# Fitting a nanobody to a bacterial helix-turn-helix protein

The target was a helix-turn-helix domain-containing protein from Actinomycetota: MTGELKERVRELRATGQSPKEIARALGVKPSIVAPLVREIAAETVTSAPELVGSWVSAGWSTGLSVAPDRGWTDAAAGEPGTGGLVSVLVARRHGYNRVSICGYLADVYCLGVKVTHGPEIMDERGMRQFRDFFFSDYSGYQEAPIELARQLVYGSEEYASGLGFSSFEDFEQVKGHLGDLEGPSAITFGRDGRPFYVPSPQDDQNKVHRQLRRAVGDDFGYVEIDAEDDA

The starting nanobody was: DVQLVESGGGLVQPGGSLRLSCAASGFTFSIYAMGWFRQAPGKEREFIGSISSRSGSTFYAVSEKGRFTISRDNSKNTLYLQMNSLRPEDTAVYYCAALSADGRRFTIYWGQGTLVTVSS

The predicted pose of the binder on its target:
Amino acid sequence: MTGELKERVRELRATGQSPKEIARALGVKPSIVAPLVREIAAETVTSAPELVGSWVSAGWSTGLSVAPDRGWTDAAAGEPGTGGLVSVLVARRHGYNRVSICGYLADVYCLGVKVTHGPEIMDERGMRQFRDFFFSDYSGYQEAPIELARQLVYGSEEYASGLGFSSFEDFEQVKGHLGDLEGPSAITFGRDGRPFYVPSPQDDQNKVHRQLRRAVGDDFGYVEIDAEDDA
Amino acid sequence: DVQLVESGGGLVQPGGSLRLSCAASGFTFSIYAMGWFRQAPGKEREFIGSISSRSGSTFYAVSEKGRFTISRDNSKNTLYLQMNSLRPEDTAVYYCAALSADGRRFTIYWGQGTLVTVSS
């Protein structure tokens, strides 16, 4: 019953009618219509929130081949990178002076999306402060077109999937905040066209090596890190 | 268990100095970016600045120019905040934080805080 009334309210709202006009047209009290109008407005905001901005870590392009016609820049291009780690932050509108943020850590050489953050709601000043902290382990960061953010996150995930690595389990929950990748791939992943593995403390290194050998034989690079030295 | 324990807070007169420490355990300190935050009564938590995991490069919020210095000693698993020229408006609980870019999640690990009171 509420669902049927709500859909009639939606139809009338799409024609530009006020809640009072809708109530009159449907023969119901305005007090019944007003909550439905708020629900419909909330669904619209949730399904297509306005992009406030997207940012990527400096050095994101190190080791990658990027289609030159896209005009994407990297202020730290050619500097020693972070071993293929790229961080991406996306902020979307969540009301006046309120934003929703999601962060993505991608291994663009091998493992794809390693971890995600959010969604987290904050005011715009809080978002700028969090952004500075979020990127603090890089030489800097830069605003990026949402297409670049999507190419880095989705492309690295697809690359990792092609190597036989499973998707990060929480990534599906935050894909909607990033939005859909549109258009053809503009980035060739891997370090200089080859998988390149830099271990992290949470990795099962032996499992990663076995999977890489299964996927590409010996055609991959790696850094040997002694876990005892990192402890 | 990740633990961050702040110390060095206390009562100090305006114009004075204080050095806060944050002792870290339960993780590989040298690969975490570290930051300092503070929260005055009735206000939202405020970012002070951060220091990178590898190079020791620092970033400071604009409002803290020149009075505060962040440093770290990876051999002691300790983060420091040197505060000079303290003012009554610096009265707050000070928190250290750790952010791992290589963790399973971007989790900001927070310490319990240490109170700094600046008054005559």

The site centred on the target's helical Phe130, Phe133 and Phe134, flanked by a strand running from Lys114 to His117 and a loop carrying Asp137. The nanobody covered the phenylalanines with framework residues Phe37 and Phe47 and with Leu99, Phe106 and Ile108 from CDR3, its third antigen-binding loop. Its CDR2 hydrogen-bonded to target Asp137, and its CDR1 reached target Pro201.

Every structure and outcome here came from prediction, and nothing was measured. Residues are numbered sequentially along each chain, without an antibody numbering scheme. Each candidate was compared with its parent sequence, the best design up to that point.

## 1. Glutamine in place of Leu99

In CDR3, Leu99 rested against target Phe133 and Phe134. With glutamine there, the candidate ranked worse than the starting sequence. It could not be placed reliably on the target, but a polar amide was probably a poor partner for those aromatic rings.

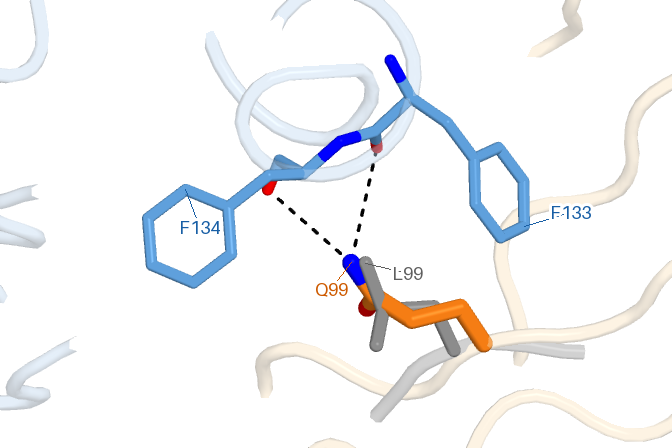
Glutamine (orange) in place of binder Leu99 (gray), with target Phe133 and Phe134 in blue. The close-ups each come from a single predicted structure, whose polar contacts are dashed; a bond that most other predictions lack is treated as absent in the text.

## 2. Aspartate in place of Ile31

Ile31, in CDR1, lay against target Pro201. The predicted effect of aspartate was negative, and the parent sequence stood. No dependable model of the complex emerged. Proline offers a nonpolar ring and no backbone NH, so a carboxylate presumably had little to gain beside it.

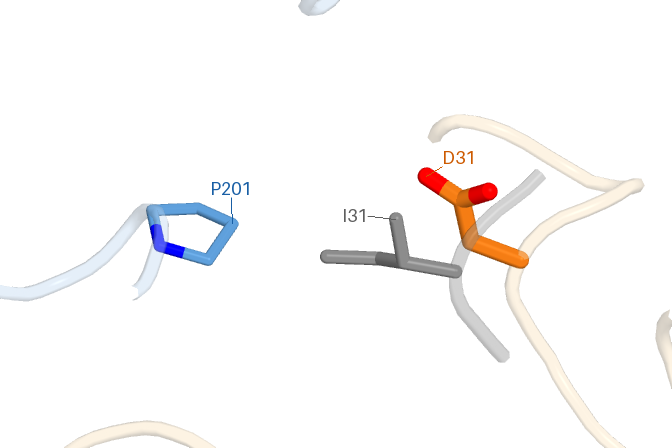
Aspartate in place of binder Ile31, with target Pro201.

## 3. Glutamate in place of Asp102, glycine in place of Arg104

Both substitutions fell in CDR3. Asp102 formed a salt bridge with target Lys114 and touched target Ser200, while Arg104 only grazed the target's Lys114, Val115, Phe168, Glu169 and Gln202. The candidate ranked far better and became the parent sequence.

Glu102 now lay against target Gln202, without the old salt bridge, and Gly104 made a main-chain hydrogen bond with the backbone of target Thr116. Elsewhere, binder Phe47, Ser50 and Ser52 gained hydrogen bonds to target Gln129, Ser136 and Asp137, respectively. Shedding a bulky, underused arginine may have let the loop settle along the target strand, although the separate contributions of the two substitutions remained unknown.

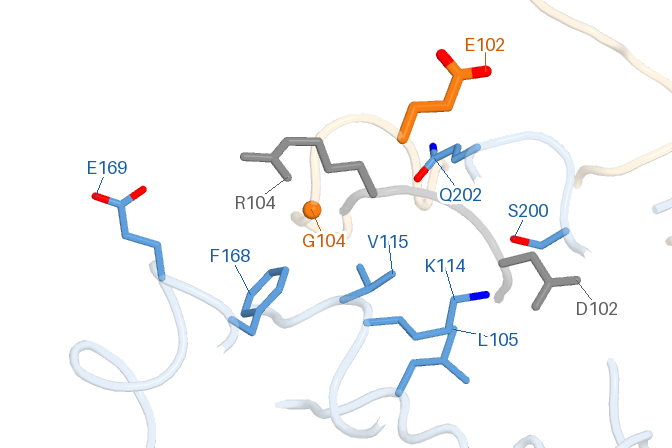
Glutamate and glycine in place of binder Asp102 and Arg104, with target residues including Lys114, Val115, Ser200 and Gln202.

## 4. Leucine in place of Phe106

Phe106 of CDR3 nestled among the target's Leu105, Val115, Thr116, His117 and Phe134, and its backbone paired with that of Thr116. Leucine made the nanobody far less likely to bind, by the model. The resulting pose was uncertain, but a smaller, branched side chain probably could not fill the space occupied by the flat ring.

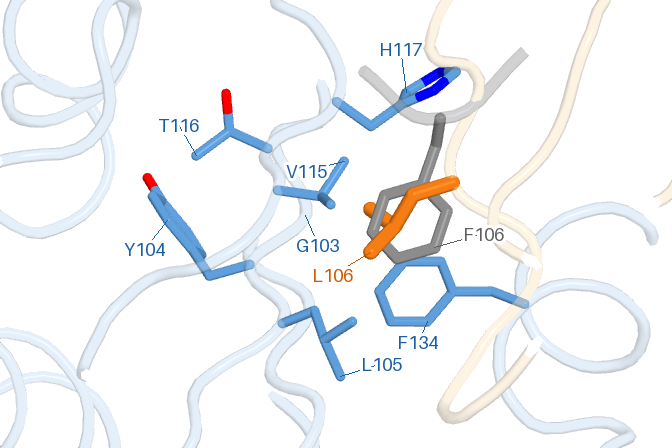
Leucine in place of binder Phe106, with target residues including Leu105, Val115, His117 and Phe134.

## 5. Arginine in place of Glu102, tyrosine in place of Arg105

Within CDR3, Glu102 contacted target Gln202, and Arg105 hydrogen-bonded to the backbone of target Gly118. Replacing both was computed to be strongly unfavorable, and left no trustworthy arrangement to inspect. A positive charge near target Lys114 could have been responsible, as could the loss of the Arg105 hydrogen bond.

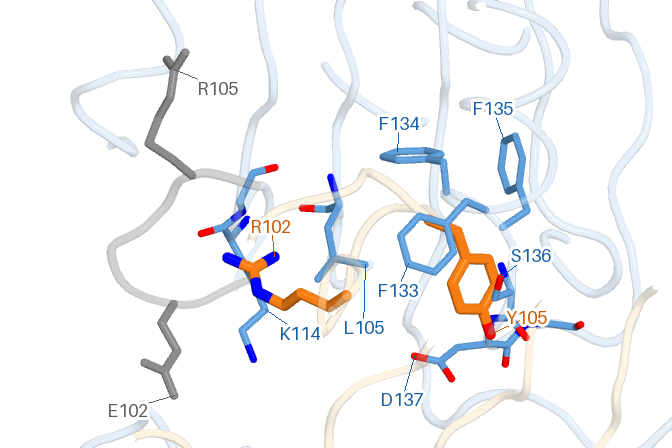
Arginine and tyrosine in place of binder Glu102 and Arg105, laid onto the earlier design's pose, with target residues including Lys114, Val115 and Phe134.

## 6. Aspartate in place of Ile31

This CDR1 substitution returned in the parent sequence carrying Glu102 and Gly104, where Ile31 still leaned on target Pro201. The candidate underperformed badly in silico.

Asp31 made only glancing contact with target Pro201 and Asp137. In CDR2, Ser50 lost its hydrogen bond to target Ser136, and Ser52 and Arg54 lost theirs to target Asp137. Bringing another carboxylate near Asp137 may have unsettled this polar network while also removing a nonpolar contact.

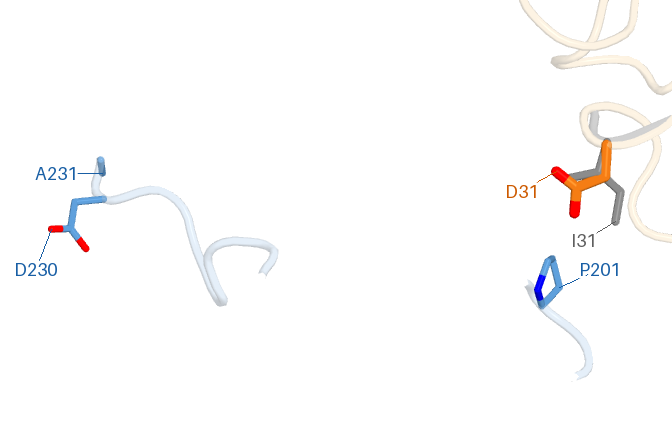
Aspartate in place of binder Ile31, with target Pro201, Asp230 and Ala231.

## 7. Glutamine in place of Leu99

Glutamine was also tried in the revised CDR3, where Leu99 still covered target Phe133 and Phe134. It ranked far worse than the parent sequence, with no well-defined complex. The changes further along the loop had apparently not relieved the need for a nonpolar side chain here.

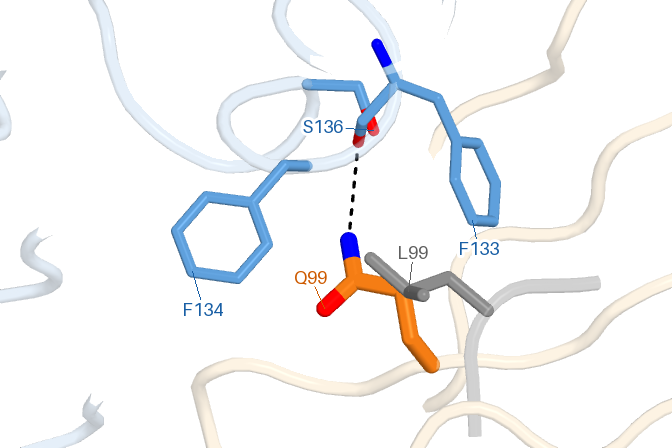
Glutamine in place of binder Leu99, with target Phe133, Phe134 and Ser136.

## 8. Methionine in place of Leu99

The same leucine, against target Phe133 and Phe134, was exchanged for a longer, unbranched hydrophobic residue. The predicted effect was strongly negative, and the nanobody's position was again unresolved. Taken with the glutamine results, this suggested that the rings favored leucine's compact, branched shape, and that hydrophobicity alone was insufficient.

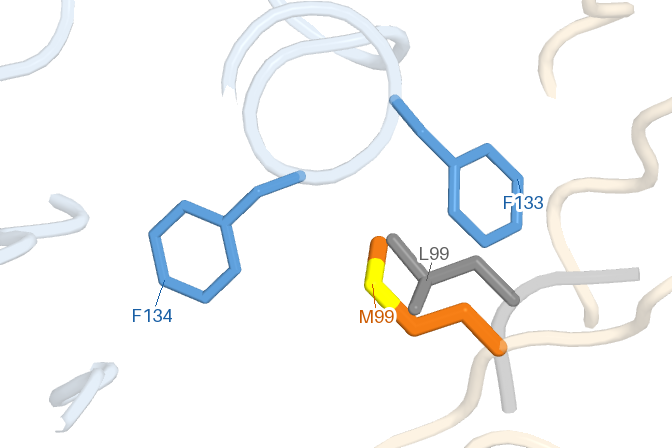
Methionine in place of binder Leu99, with target Phe133 and Phe134.

## 9. Tyrosines in place of Gly104 and Phe106

Both CDR3 residues paired with the backbone of target Thr116, and the Phe106 ring sat among target Leu105, Val115, His117 and Phe134. By the model, the double tyrosine candidate was much less likely to bind.

Its contacts could not be read with confidence. A large side chain at position 104 may have obstructed the backbone pairing, or the added hydroxyl at 106 may have fitted poorly in largely nonpolar surroundings. Neither substitution was tested alone.

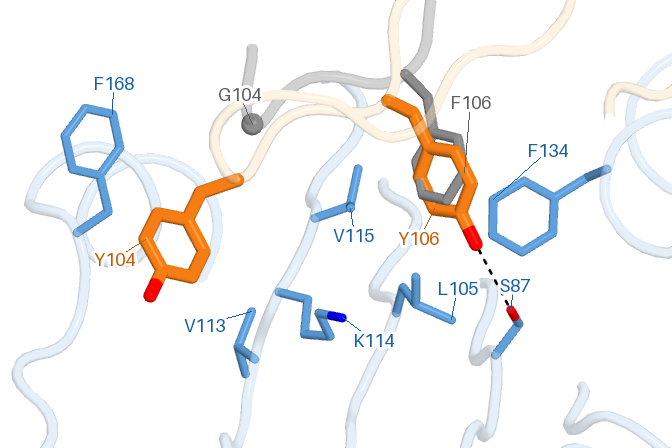
Tyrosines in place of binder Gly104 and Phe106, with target residues including Leu105, Lys114, Val115, Phe134 and Phe168.

## 10. Leucine in place of Met34

Met34, at the end of CDR1, had only marginal contact with target Phe133. The leucine candidate outperformed the parent sequence in silico and was carried forward.

Leu34 was just as peripheral, but the contacts around it shifted. Binder Tyr32, Ala33 and Ser52 settled against target Leu105, Phe133 and Asp137, respectively. Meanwhile, binder Ile31 left target Pro201, binder Ser50 left target Phe133, and binder Arg54 lost its hydrogen bond to the target's Asp137 backbone. Position 34 usually points into a nanobody's core, so the benefit may have come from reseating CDR1.

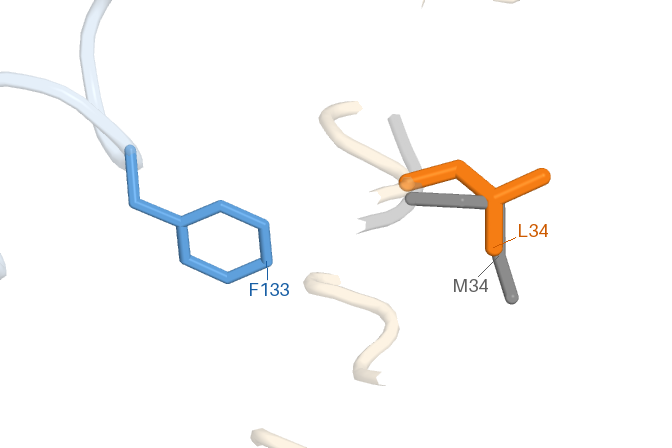
Leucine in place of binder Met34, with target Phe133.

## 11. Leucine in place of Phe106

In the parent sequence containing Leu34, Phe106 still contacted target Leu105, Val115, His117 and Phe134 and paired with target Thr116. Leucine was computed to be highly unfavorable, and no convincing pose was found. The same result in two backgrounds strengthened the inference that the ring's size and shape mattered.

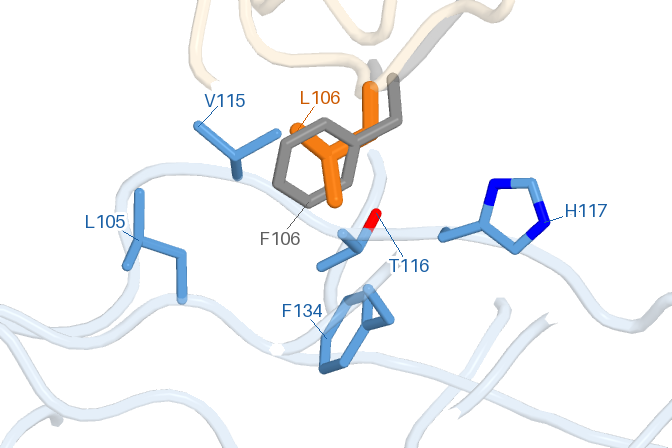
Leucine in place of binder Phe106, with target Leu105, Val115, Thr116, His117 and Phe134.

## 12. Asparagine in place of Ser52, tyrosine in place of Arg54

These CDR2 residues converged on target Asp137, Ser52 through packing and a hydrogen bond, and Arg54 through a salt bridge. The candidate ranked far worse.

Asn52 still touched the aspartate but no longer hydrogen-bonded to it, and Tyr54 merely brushed target Pro201. Binder Ile108 gained contact with target Phe133. Depriving the carboxylate of polar partners was the likely cost, though it could not be assigned to either substitution alone.

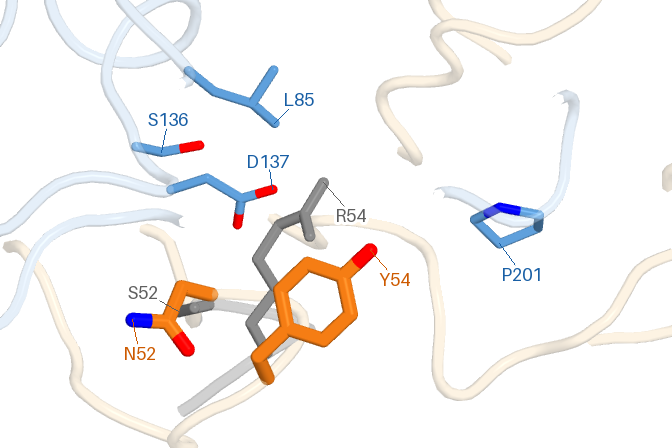
Asparagine and tyrosine in place of binder Ser52 and Arg54, with target Leu85, Ser136, Asp137 and Pro201.

## 13. Tryptophan in place of Ala98

Ala98, at the base of CDR3, scarcely reached target Phe133. The predicted effect of tryptophan was positive, and this candidate became the parent sequence.

Despite its bulk, Trp98 also made little contact with the target. Binder Ile31 returned to target Pro201, binder Ala33 moved from target Phe133 to Ser136 and Asp137, and binder Ser50 lost its hydrogen bond to target Ser136. These exchanges did not clearly explain the gain. The indole may have braced the loops from within the nanobody.

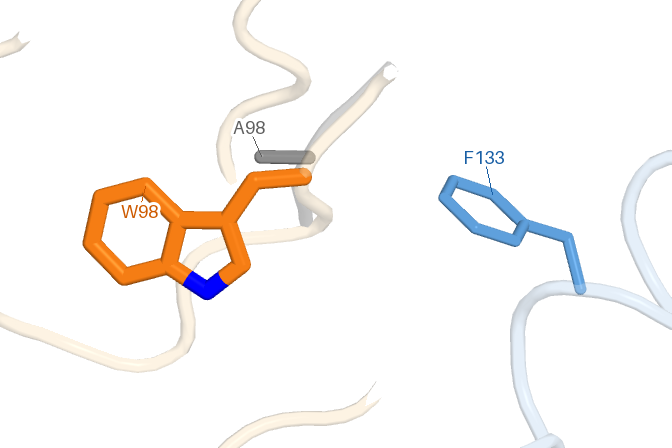
Tryptophan in place of binder Ala98, with target Phe133.

## 14. Tryptophan in place of Tyr32

In the new parent sequence, Tyr32 of CDR1 only skimmed target Asp137. With tryptophan there, the candidate underperformed by a wide margin in silico.

Trp32 packed broadly against the target's Leu85, Leu105, Asp137 and Tyr138. Binder Ile31 lost target Pro201, binder Ala33 slid from target Ser136 and Asp137 back to Phe133, and binder Ser50 regained target Phe133 and Ser136. The larger ring may have displaced CDR1, but similar shifts had accompanied the favorable Leu34 substitution, so the contacts alone did not account for the penalty.

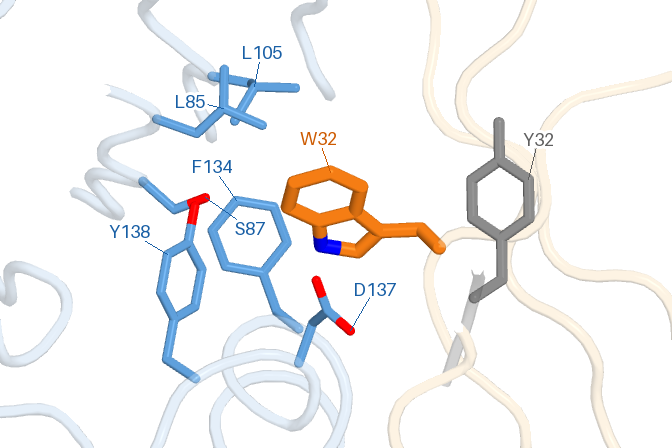
Tryptophan in place of binder Tyr32, with target residues including Leu85, Leu105, Asp137 and Tyr138.

## 15. Arginine in place of Ser53

Ser53 of CDR2 hydrogen-bonded to target Asp137 through both its backbone and its hydroxyl. Arginine left the nanobody far less likely to bind, by the model.

The backbone bond survived, but the side-chain bond disappeared and no salt bridge replaced it. CDR1 also rearranged, with Ile31 leaving target Pro201 and Tyr32 meeting target Leu105. Serine probably held its hydroxyl at just the distance the carboxylate needed, whereas arginine was too long to use its complementary charge.

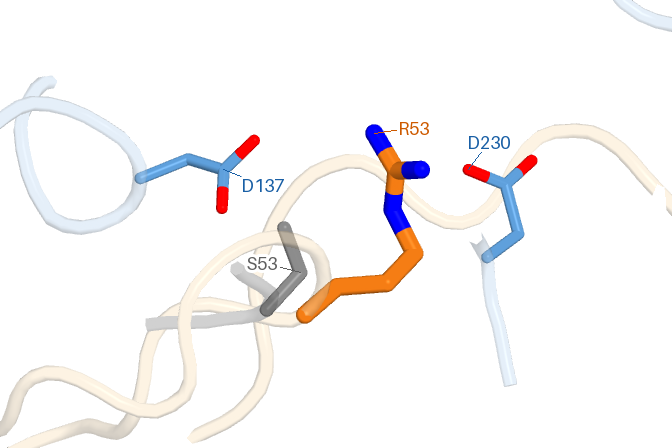
Arginine in place of binder Ser53, with target Asp137 and Asp230.

## 16. Tyrosine in place of Arg105

Arg105 of CDR3 hydrogen-bonded to target Thr116 and to the backbone of target Gly118. Tyrosine, this time without a second substitution, ranked far worse than the parent sequence.

Tyr105 instead packed against and hydrogen-bonded to target Asp170, while binder Ala101 gained contact with target Val115. These interactions apparently could not replace the arginine's bonds, which may have helped hold CDR3 along the target strand.

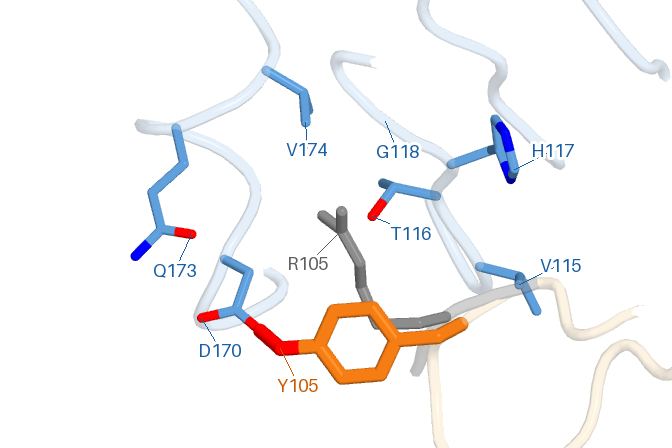
Tyrosine in place of binder Arg105, with target residues including Thr116, Gly118 and Asp170.

## The resulting design and what the site favored

Candidate 13 was the best overall and ranked far better than the starting nanobody. It carried leucine in place of Met34, tryptophan in place of Ala98, glutamate in place of Asp102 and glycine in place of Arg104, and its interface was predicted with confidence.

Its sequence was: DVQLVESGGGLVQPGGSLRLSCAASGFTFSIYALGWFRQAPGKEREFIGSISSRSGSTFYAVSEKGRFTISRDNSKNTLYLQMNSLRPEDTAVYYCAWLSAEGGRFTIYWGQGTLVTVSS

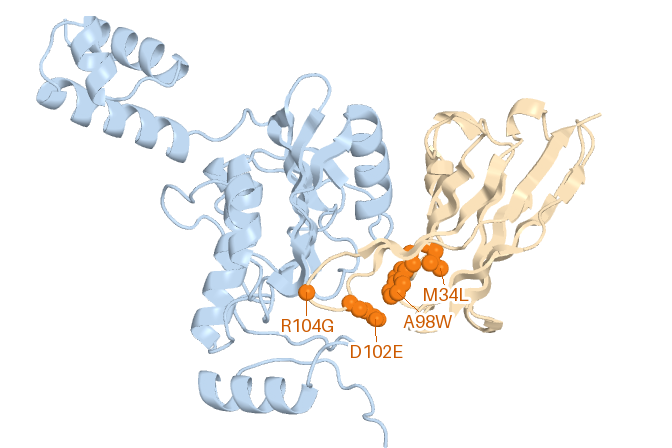
The whole final complex, with the target in pale blue, the binder in pale orange and the side chains that differ from the start as orange spheres.

The predictions favored a closely fitted hydrophobic cover for the target's Phe130, Phe133 and Phe134. The binder supplied it with a branched leucine at 99 and a phenyl ring at 106, supported by Phe37, Phe47 and Ile108, which were never varied. Beside that patch, the model favored CDR3 backbone pairing with target Thr116, with arginine at binder position 105 and the combination of Glu102 and Gly104. Target Asp137 was best served by small serines at binder positions 52 and 53 together with a positive arginine at 54, and target Pro201 by a nonpolar isoleucine at binder position 31. Binder Leu34 and Trp98 helped while hardly meeting the target, possibly by supporting the loops.

In the binder, the predictions argued against an acid at 31, flexible or polar replacements for Leu99, a smaller side chain at 106, and bulkier residues at 32 or 53. They also disfavored giving up the polar bonds to target Thr116, Gly118 and Asp137, even when new contacts formed in exchange.